Engineer: The surface this nanobody covers on its target, a DUF433 domain-containing protein, combines loop residues with parts of helices.

The target sequence is: MDWRERITVDPEVMGGRPCIRGMRFPVATLLQLLKHQTPEEILQEFPYLEREDLEAALDFAAYLAEGREMVL

The starting nanobody is: QVQLQESGGGLVQAGGSLRLSCAASGNISSIDFAGWYRQAPGKEREFVAGIYFRTIYYADSVKGRFTISRDNAKNTVYLQMNSLKPEDTAVYYCAAQDVALAKAYWGQGTQVTVSS

Co-folded model of the target and the binder:
């Protein structure tokens, strides 16, 4: 899965923070939820999210953790 | 702070209909999502129907039988429940979410009981 298909950076959305599919849902917020809830619990509570969004957020975080710059 | 007040629950026979209402008040400017969840005794709370911006979502178990709508002038969300089954018996909760903060506000719940 290519996280670039789901992670967006748009100056008009959340001031350019990385977000899920153009929604007002920052990647950072989704990552914080994953500290306390299972993917299944998150998808049940937030029905506008998809499993691929969770995977993309984690892939993006792993990409950044390797010291790589965003190429958007 | 956001306050939610549900109404419209009750007892109905299988095949019947009910309409739930959820009125929102308080500081609602940051709310992106509003919807309905339900919890039957001994089970986990589950999603029923919701609205994010202009997109409507339904749980598979209710699709085609339930219709969610909203009246922005009244800050109210409705759930029209048709063709009710005993399996729909639960406490129905209205929820509003500040999606950016993943923060949810909940109503007190309204009981829906469907008898055979």
């Amino acid at each position: 899965m290519d996280w670039r298909e789901r992670i967006t950076v748009d100056p008009e959305v959340m001031g350019g923070r990385p977000c899920i599919r153009g929604m007002r849902f920052p990647v950072a917020t989704l990552l914080q939820l994953l500290k306390h809830q299972t993917p299944e619990e998150i998808l049940q509570e937030f029905p506008y999210l998809e499993r691929e969004d969770l995977e993309a957020a984690l892939d993006f975080a792993a990409y950044l953790a390797e010291g790589r710059e965003m190429v958007l | 702070q956001v306050q939610l007040q549900e109404s419209g629950g009750g007892l109905v026979q299988a095949g019947g209909s009910l309409r739930l209402s959820c009125a929102a008040s308080g500081n609602i400017s940051s709310i992106d999502f509003a919807g309905w969840y339900r919890q039957a005794p001994g089970k986990e709370r589950e999603f029923v129907a919701g609205i994010y911006f202009r997109t409507i979502y339904y749980a598979d178990s209710v699709k085609g039988r339930f219709t969610i709508s909203r009246d922005n002038a009244k800050n109210t969300v409705y759930l029209q429940m048709n063709s009710l089954k005993p399996e729909d018996t639960a406490v129905y909760y209205c929820a509003a979410q500040d999606v950016a903060l993943a923060k949810a506000y909940w109503g007190q719940g309204t009981q829906v009981t469907v008898s055979s």

Numbering runs sequentially along each chain, with no antibody scheme. How do they meet?

Analyst: The structures are computed rather than measured, so every binding effect is a prediction. Binder F33, F47, Y52 and Y57 gather around the target's M23, P47 and Y48. CDR3 lies across target M14, R24, F25, T29, L33 and F46. Binder D32 and D98 form salt bridges with target R24, while binder Y37 and Q97 hydrogen-bond to the backbone of target E45.

Engineer: Is A100D, in CDR3, predicted to harm binding?

Analyst: Yes, it is deleterious. The alanine nestles against target M14 and R24, its backbone hydrogen-bonding to R24 and T29. Aspartate keeps M14 and finds a salt bridge with target R17, but gives up the rest, and nearby packing loosens. The charge pair apparently cannot repay that lost fit.

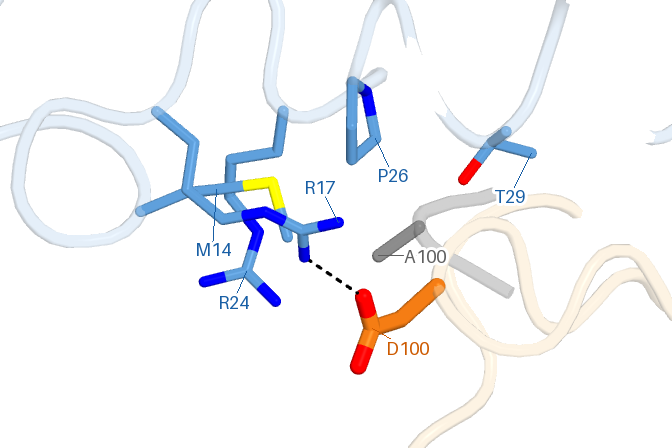
A100D beside target M14, R17, R24, P26 and T29, with the old side chain gray, the new one orange and target residues blue. Dashes in these pictures mark polar contacts in a single prediction; the text counts only contacts that most of the models share.

Engineer: Is the Y57G/D98L mutant expected to bind better, worse or the same as the starting design?

Analyst: Far worse. It removes a CDR2 ring resting on target P47 and Y48, along with a CDR3 salt bridge to target R24. The mutant cannot be placed reliably on the target, and either mutation could be responsible.

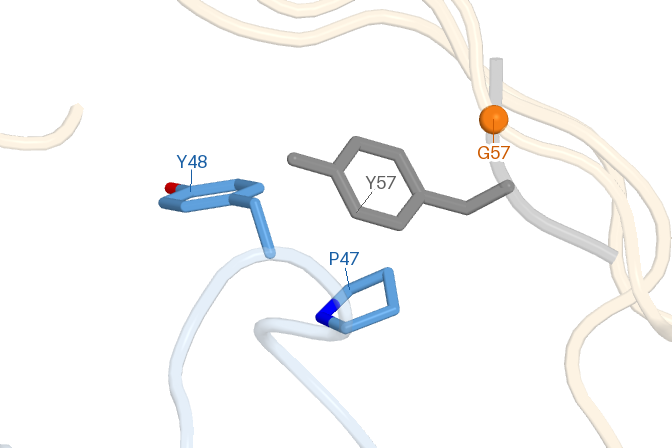
Y57G with target P47 and Y48.

Engineer: What is the predicted outcome of F53G, in CDR2?

Analyst: An improvement, making this the current lead. Neither residue touches the target consistently, and binder A102 loses its contact with target F46, so the contacts do not explain the gain. Glycine might let the loop bend more comfortably.

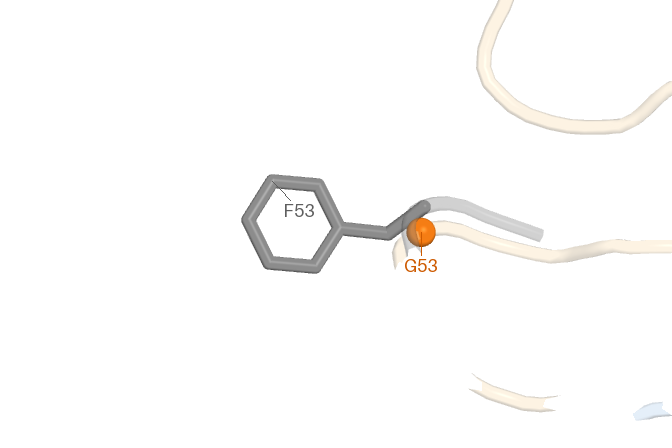
F53G, with no target residue near enough to draw.

Engineer: Suppose I claim that adding A34V/L101R improves on the current lead. Do the predictions agree?

Analyst: They agree, and both mutations are carried forward. Position 34, in CDR1, makes no lasting target contact before or after. In CDR3, previously unengaged position 101 now puts a positive charge near target R24, and binder A100 loses its backbone hydrogen bonds. None of this accounts for the gain, and neither mutation can be credited alone.

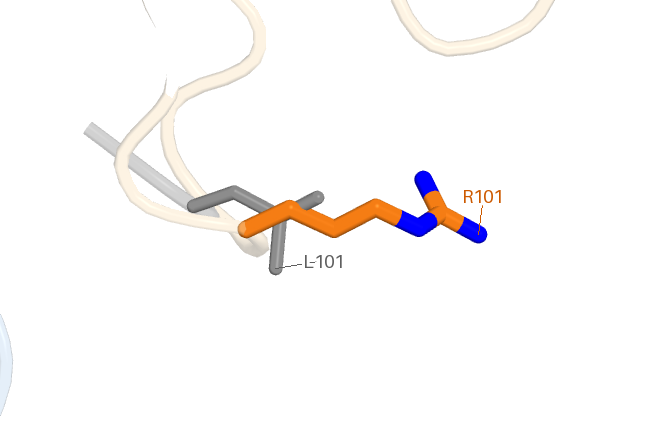
L101R, with no target residue within drawing range.

Engineer: Does Y52H, in CDR2, hurt predicted binding?

Analyst: Yes, severely. In the current lead, the tyrosine rests on target M23 and Y48 and hydrogen-bonds to the backbone of R24. Histidine keeps the packing partners but loses the bond. Its more polar ring may suit this greasy patch poorly.

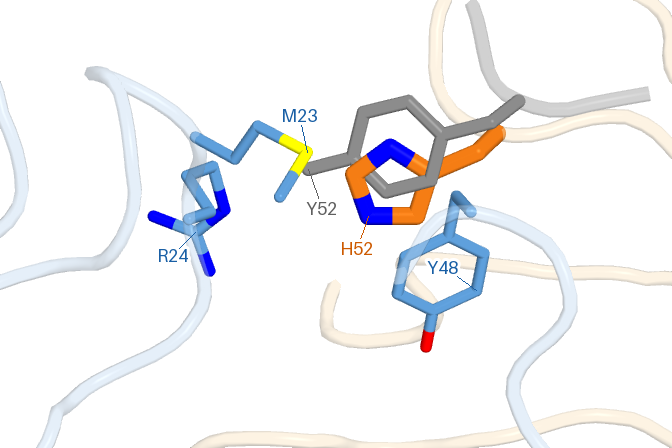
Y52H among target M23, R24 and Y48.

Engineer: How does F33M, in CDR1, compare with the current lead?

Analyst: It is predicted to be far worse. Methionine touches target P47 and Y48 just as phenylalanine does, so the difference presumably lies in shape. A flat, rigid ring can stack against proline and tyrosine in a way a flexible chain cannot.

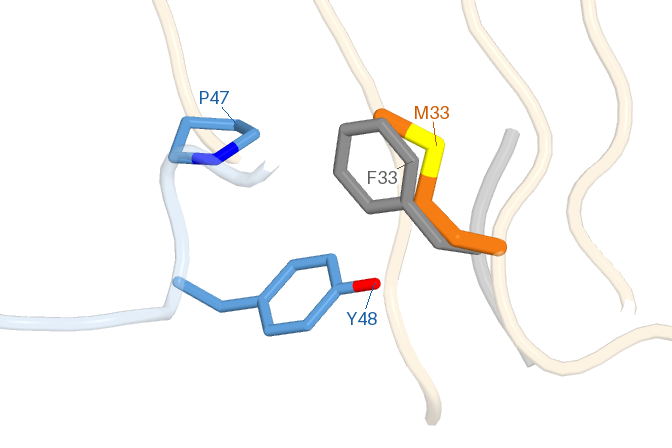
F33M against target P47 and Y48.

Engineer: What does D32E, next door, do to modelled binding?

Analyst: There is no meaningful shift, so the lead keeps D32. Either acid lies against target R24 and forms the salt bridge, suggesting some tolerance for length. Elsewhere, binder E44 comes near the similarly charged target E41, with no evident net cost.

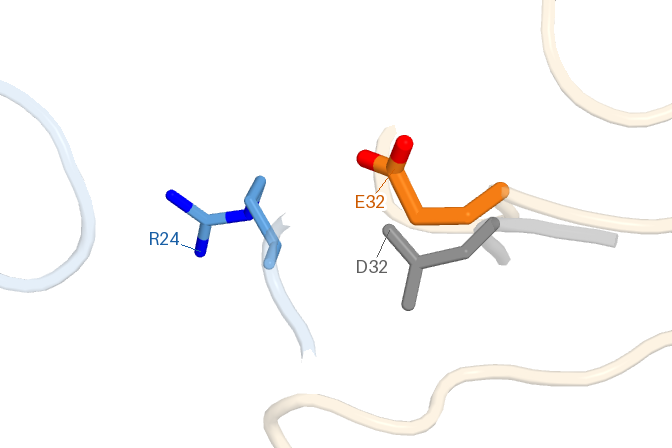
D32E beside target R24.

Engineer: Say I claim that A104T, in CDR3, gives a better binder. Agree or disagree?

Analyst: Agree, it is predicted to bind better and becomes the current lead. Alanine only grazes target E45, whereas threonine hydrogen-bonds to it. Binder A100 regains its backbone bonds, V99 returns to target Y48, and R101 no longer crowds target R24, although Y57 slips off target P47. The new bond plausibly steadies the whole loop.

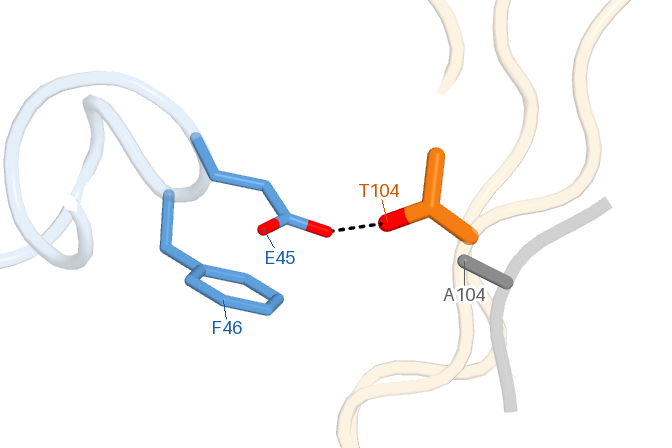
A104T near target E45 and F46.

Engineer: Is A102E, in the same loop, expected to be deleterious?

Analyst: Yes. The alanine sits against target L33 and F46. Glutamate leaves them for target T29, while binder A100 loses its backbone bonds and V99 its contact with target Y48. A long, charged side chain probably fits this hydrophobic spot badly and displaces the loop.

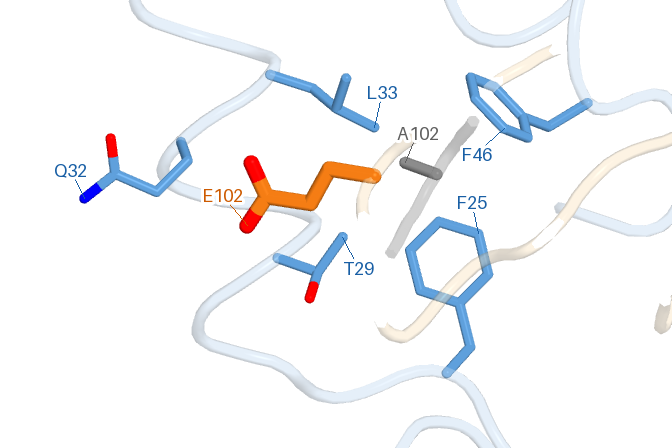
A102E among target F25, T29, Q32, L33 and F46.

Engineer: Is S30A/Y52W better, worse or the same in the predictions?

Analyst: Worse. Position 30, in CDR1, only brushes target R24 either way. Tryptophan still covers target M23 and Y48, but the hydrogen bonds from binder positions 52 and 100 to the R24 backbone disappear. Excess bulk at 52 is a reasonable suspect, though the mutations are not separated.

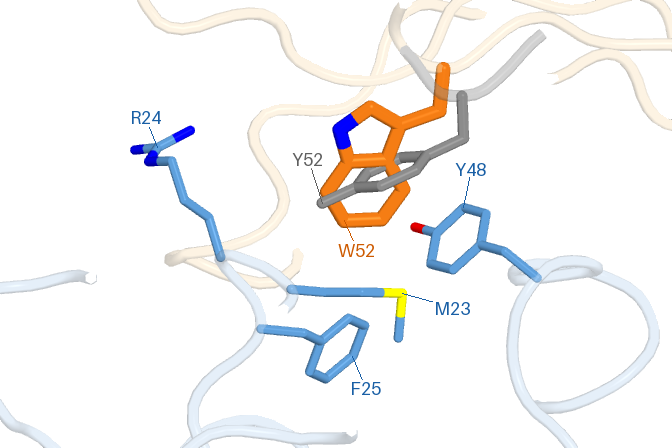
Y52W among target M23, R24, F25 and Y48.

Engineer: What is the computed outcome of A100V?

Analyst: A reduction in binding. Valine keeps target M14 and the bond to T29, and adds packing against R24, but the backbone-to-backbone bond with R24 breaks. Its branched side chain may hold the main chains apart.

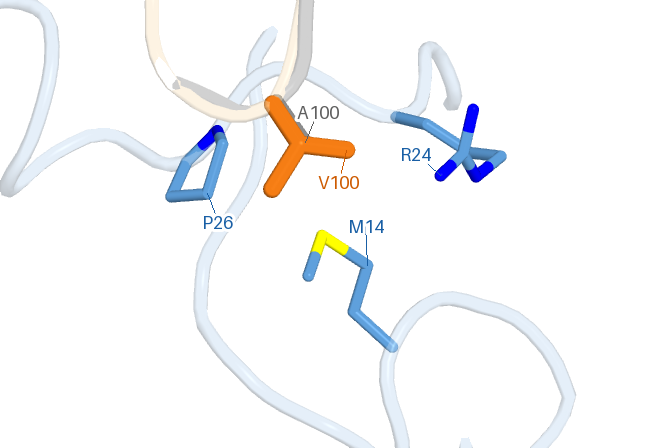
A100V beside target M14, R24 and P26.

Engineer: If I claim A100S/T104N beats the current lead, do you agree?

Analyst: I disagree; it is predicted to bind worse. Serine preserves alanine's contacts and adds packing and a hydrogen bond with target R24, while asparagine still bonds to target E45. The contacts do not explain the decline, and the cost could lie at either position.

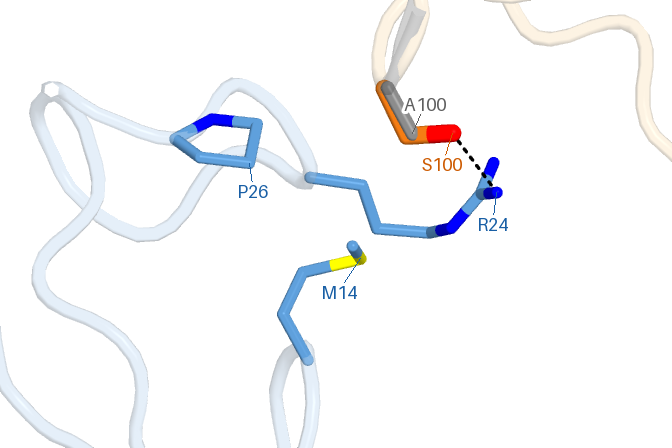
A100S beside target M14, R24 and P26.

Engineer: Is Y52L detrimental to predicted binding?

Analyst: No, it is about neutral, and the lead keeps Y52. Leucine retains target Y48 while losing M23 and the bond to the R24 backbone. That bond therefore looks dispensable, and histidine's trouble more likely comes from its polarity.

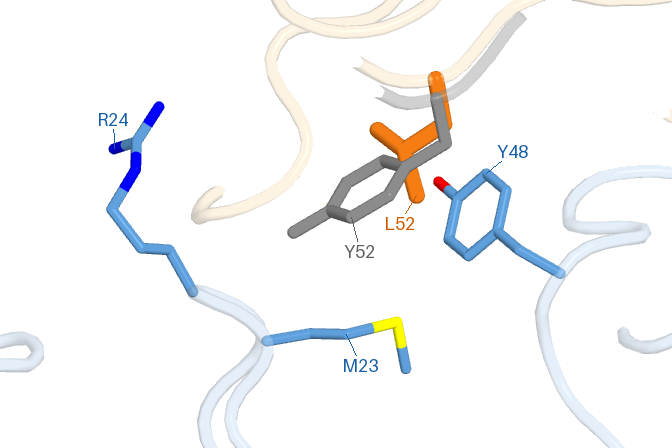
Y52L among target M23, R24 and Y48.

Engineer: Where does A100F stand against the current lead?

Analyst: Its modelled binding is worse. The ring packs against target M14 and P26, and the T29 bond survives, but the backbone pairing with R24 is lost. As with valine, extra hydrophobic contact seems a poor trade for a close approach.

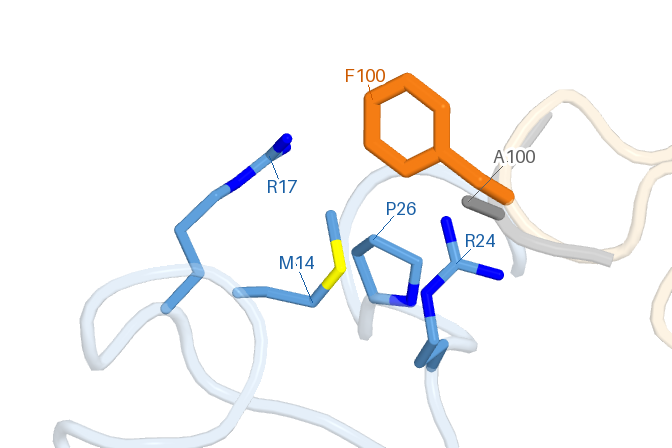
A100F among target M14, R17, R24 and P26.

Engineer: What binding outcome is expected from D32Y/V99L?

Analyst: A large reduction. Tyrosine packs on target R24 and hydrogen-bonds to it, but cannot form a salt bridge. Leucine, in CDR3, touches target F25 and Y48 as valine does, and binder F47 loses a backbone bond to target Q44. The missing charge may matter, but leucine's extra size could too.

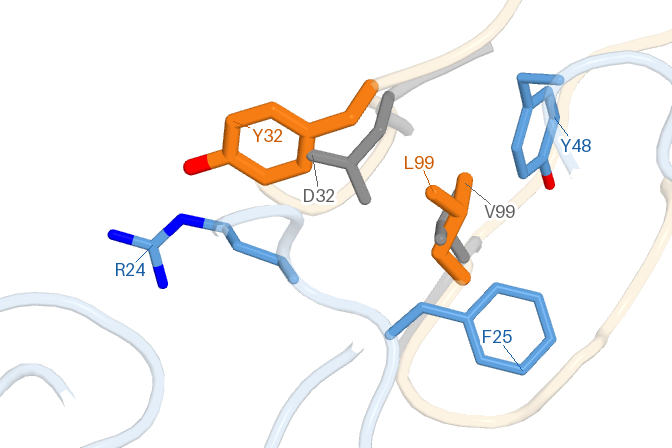
D32Y and V99L with target R24, F25 and Y48.

Engineer: Suppose I claim F33M improves the current lead, now that it carries T104. Agree or disagree?

Analyst: Disagree; again it is predicted to bind far worse. Methionine still reaches target P47 and Y48, and this time binder Y52 also loses its bond to the target R24 backbone. The repeated penalty strengthens the case for a ring here.

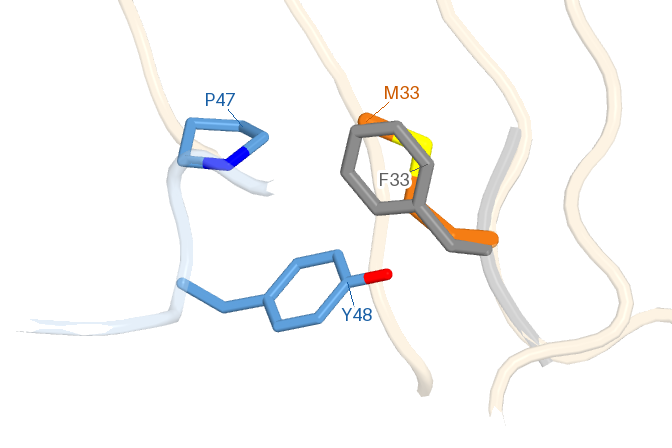
F33M next to target P47 and Y48.

Engineer: Is Y52F predicted to be deleterious?

Analyst: No, it is roughly neutral and is not adopted. Phenylalanine loses the bond to the target R24 backbone but keeps M23 and Y48 and adds F25. Nearby contacts rearrange, with binder V99 trading target Y48 for T29. Like leucine, it suggests that a moderately sized hydrophobic group suffices.

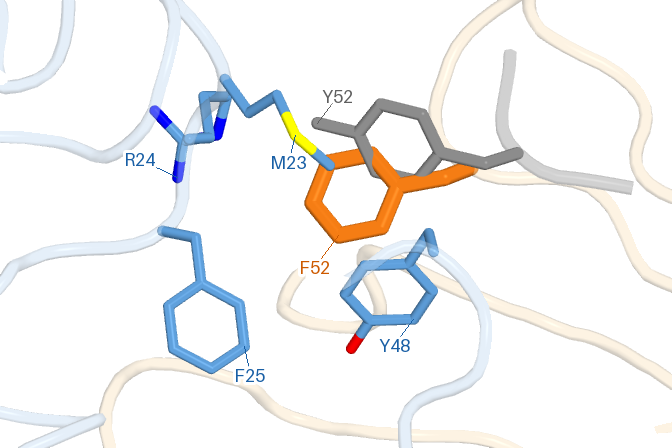
Y52F among target M23, R24, F25 and Y48.

Engineer: Which design comes out best overall?

Analyst: The one carrying A34V/F53G/L101R/A104T. It is predicted to bind far better than the starting nanobody, with a confidently modelled interface.

Its sequence is: QVQLQESGGGLVQAGGSLRLSCAASGNISSIDFVGWYRQAPGKEREFVAGIYGRTIYYADSVKGRFTISRDNAKNTVYLQMNSLKPEDTAVYYCAAQDVARAKTYWGQGTQVTVSS

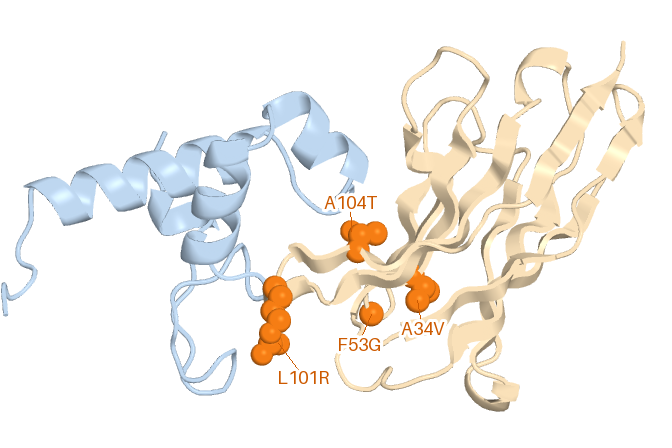
The whole final complex, with the target pale blue, the binder pale orange and side chains differing from the start as orange spheres.

Engineer: So what does this target want from a binder?

Analyst: The predictions favor hydrophobic cover over target M23, P47 and Y48: phenylalanine at binder position 33, and tyrosine, phenylalanine or leucine at 52. Binder F47, Y57 and V99 extend that cover, though their individual contributions are not isolated. Around it, the predictions favor an acid at 32 facing target R24 and threonine at 104 bonding to target E45, whose backbone is held by binder Y37 and Q97.

In CDR3, they favor alanine at 100, where the backbone pairs with target R24, and at 102, against target L33 and F46. Glycine at 53 and the V34/R101 pair also help, for reasons the contacts leave open. The changes to avoid are bulk or negative charge at 100, glutamate at 102, histidine at 52, methionine at 33, and the combinations Y57G/D98L and D32Y/V99L.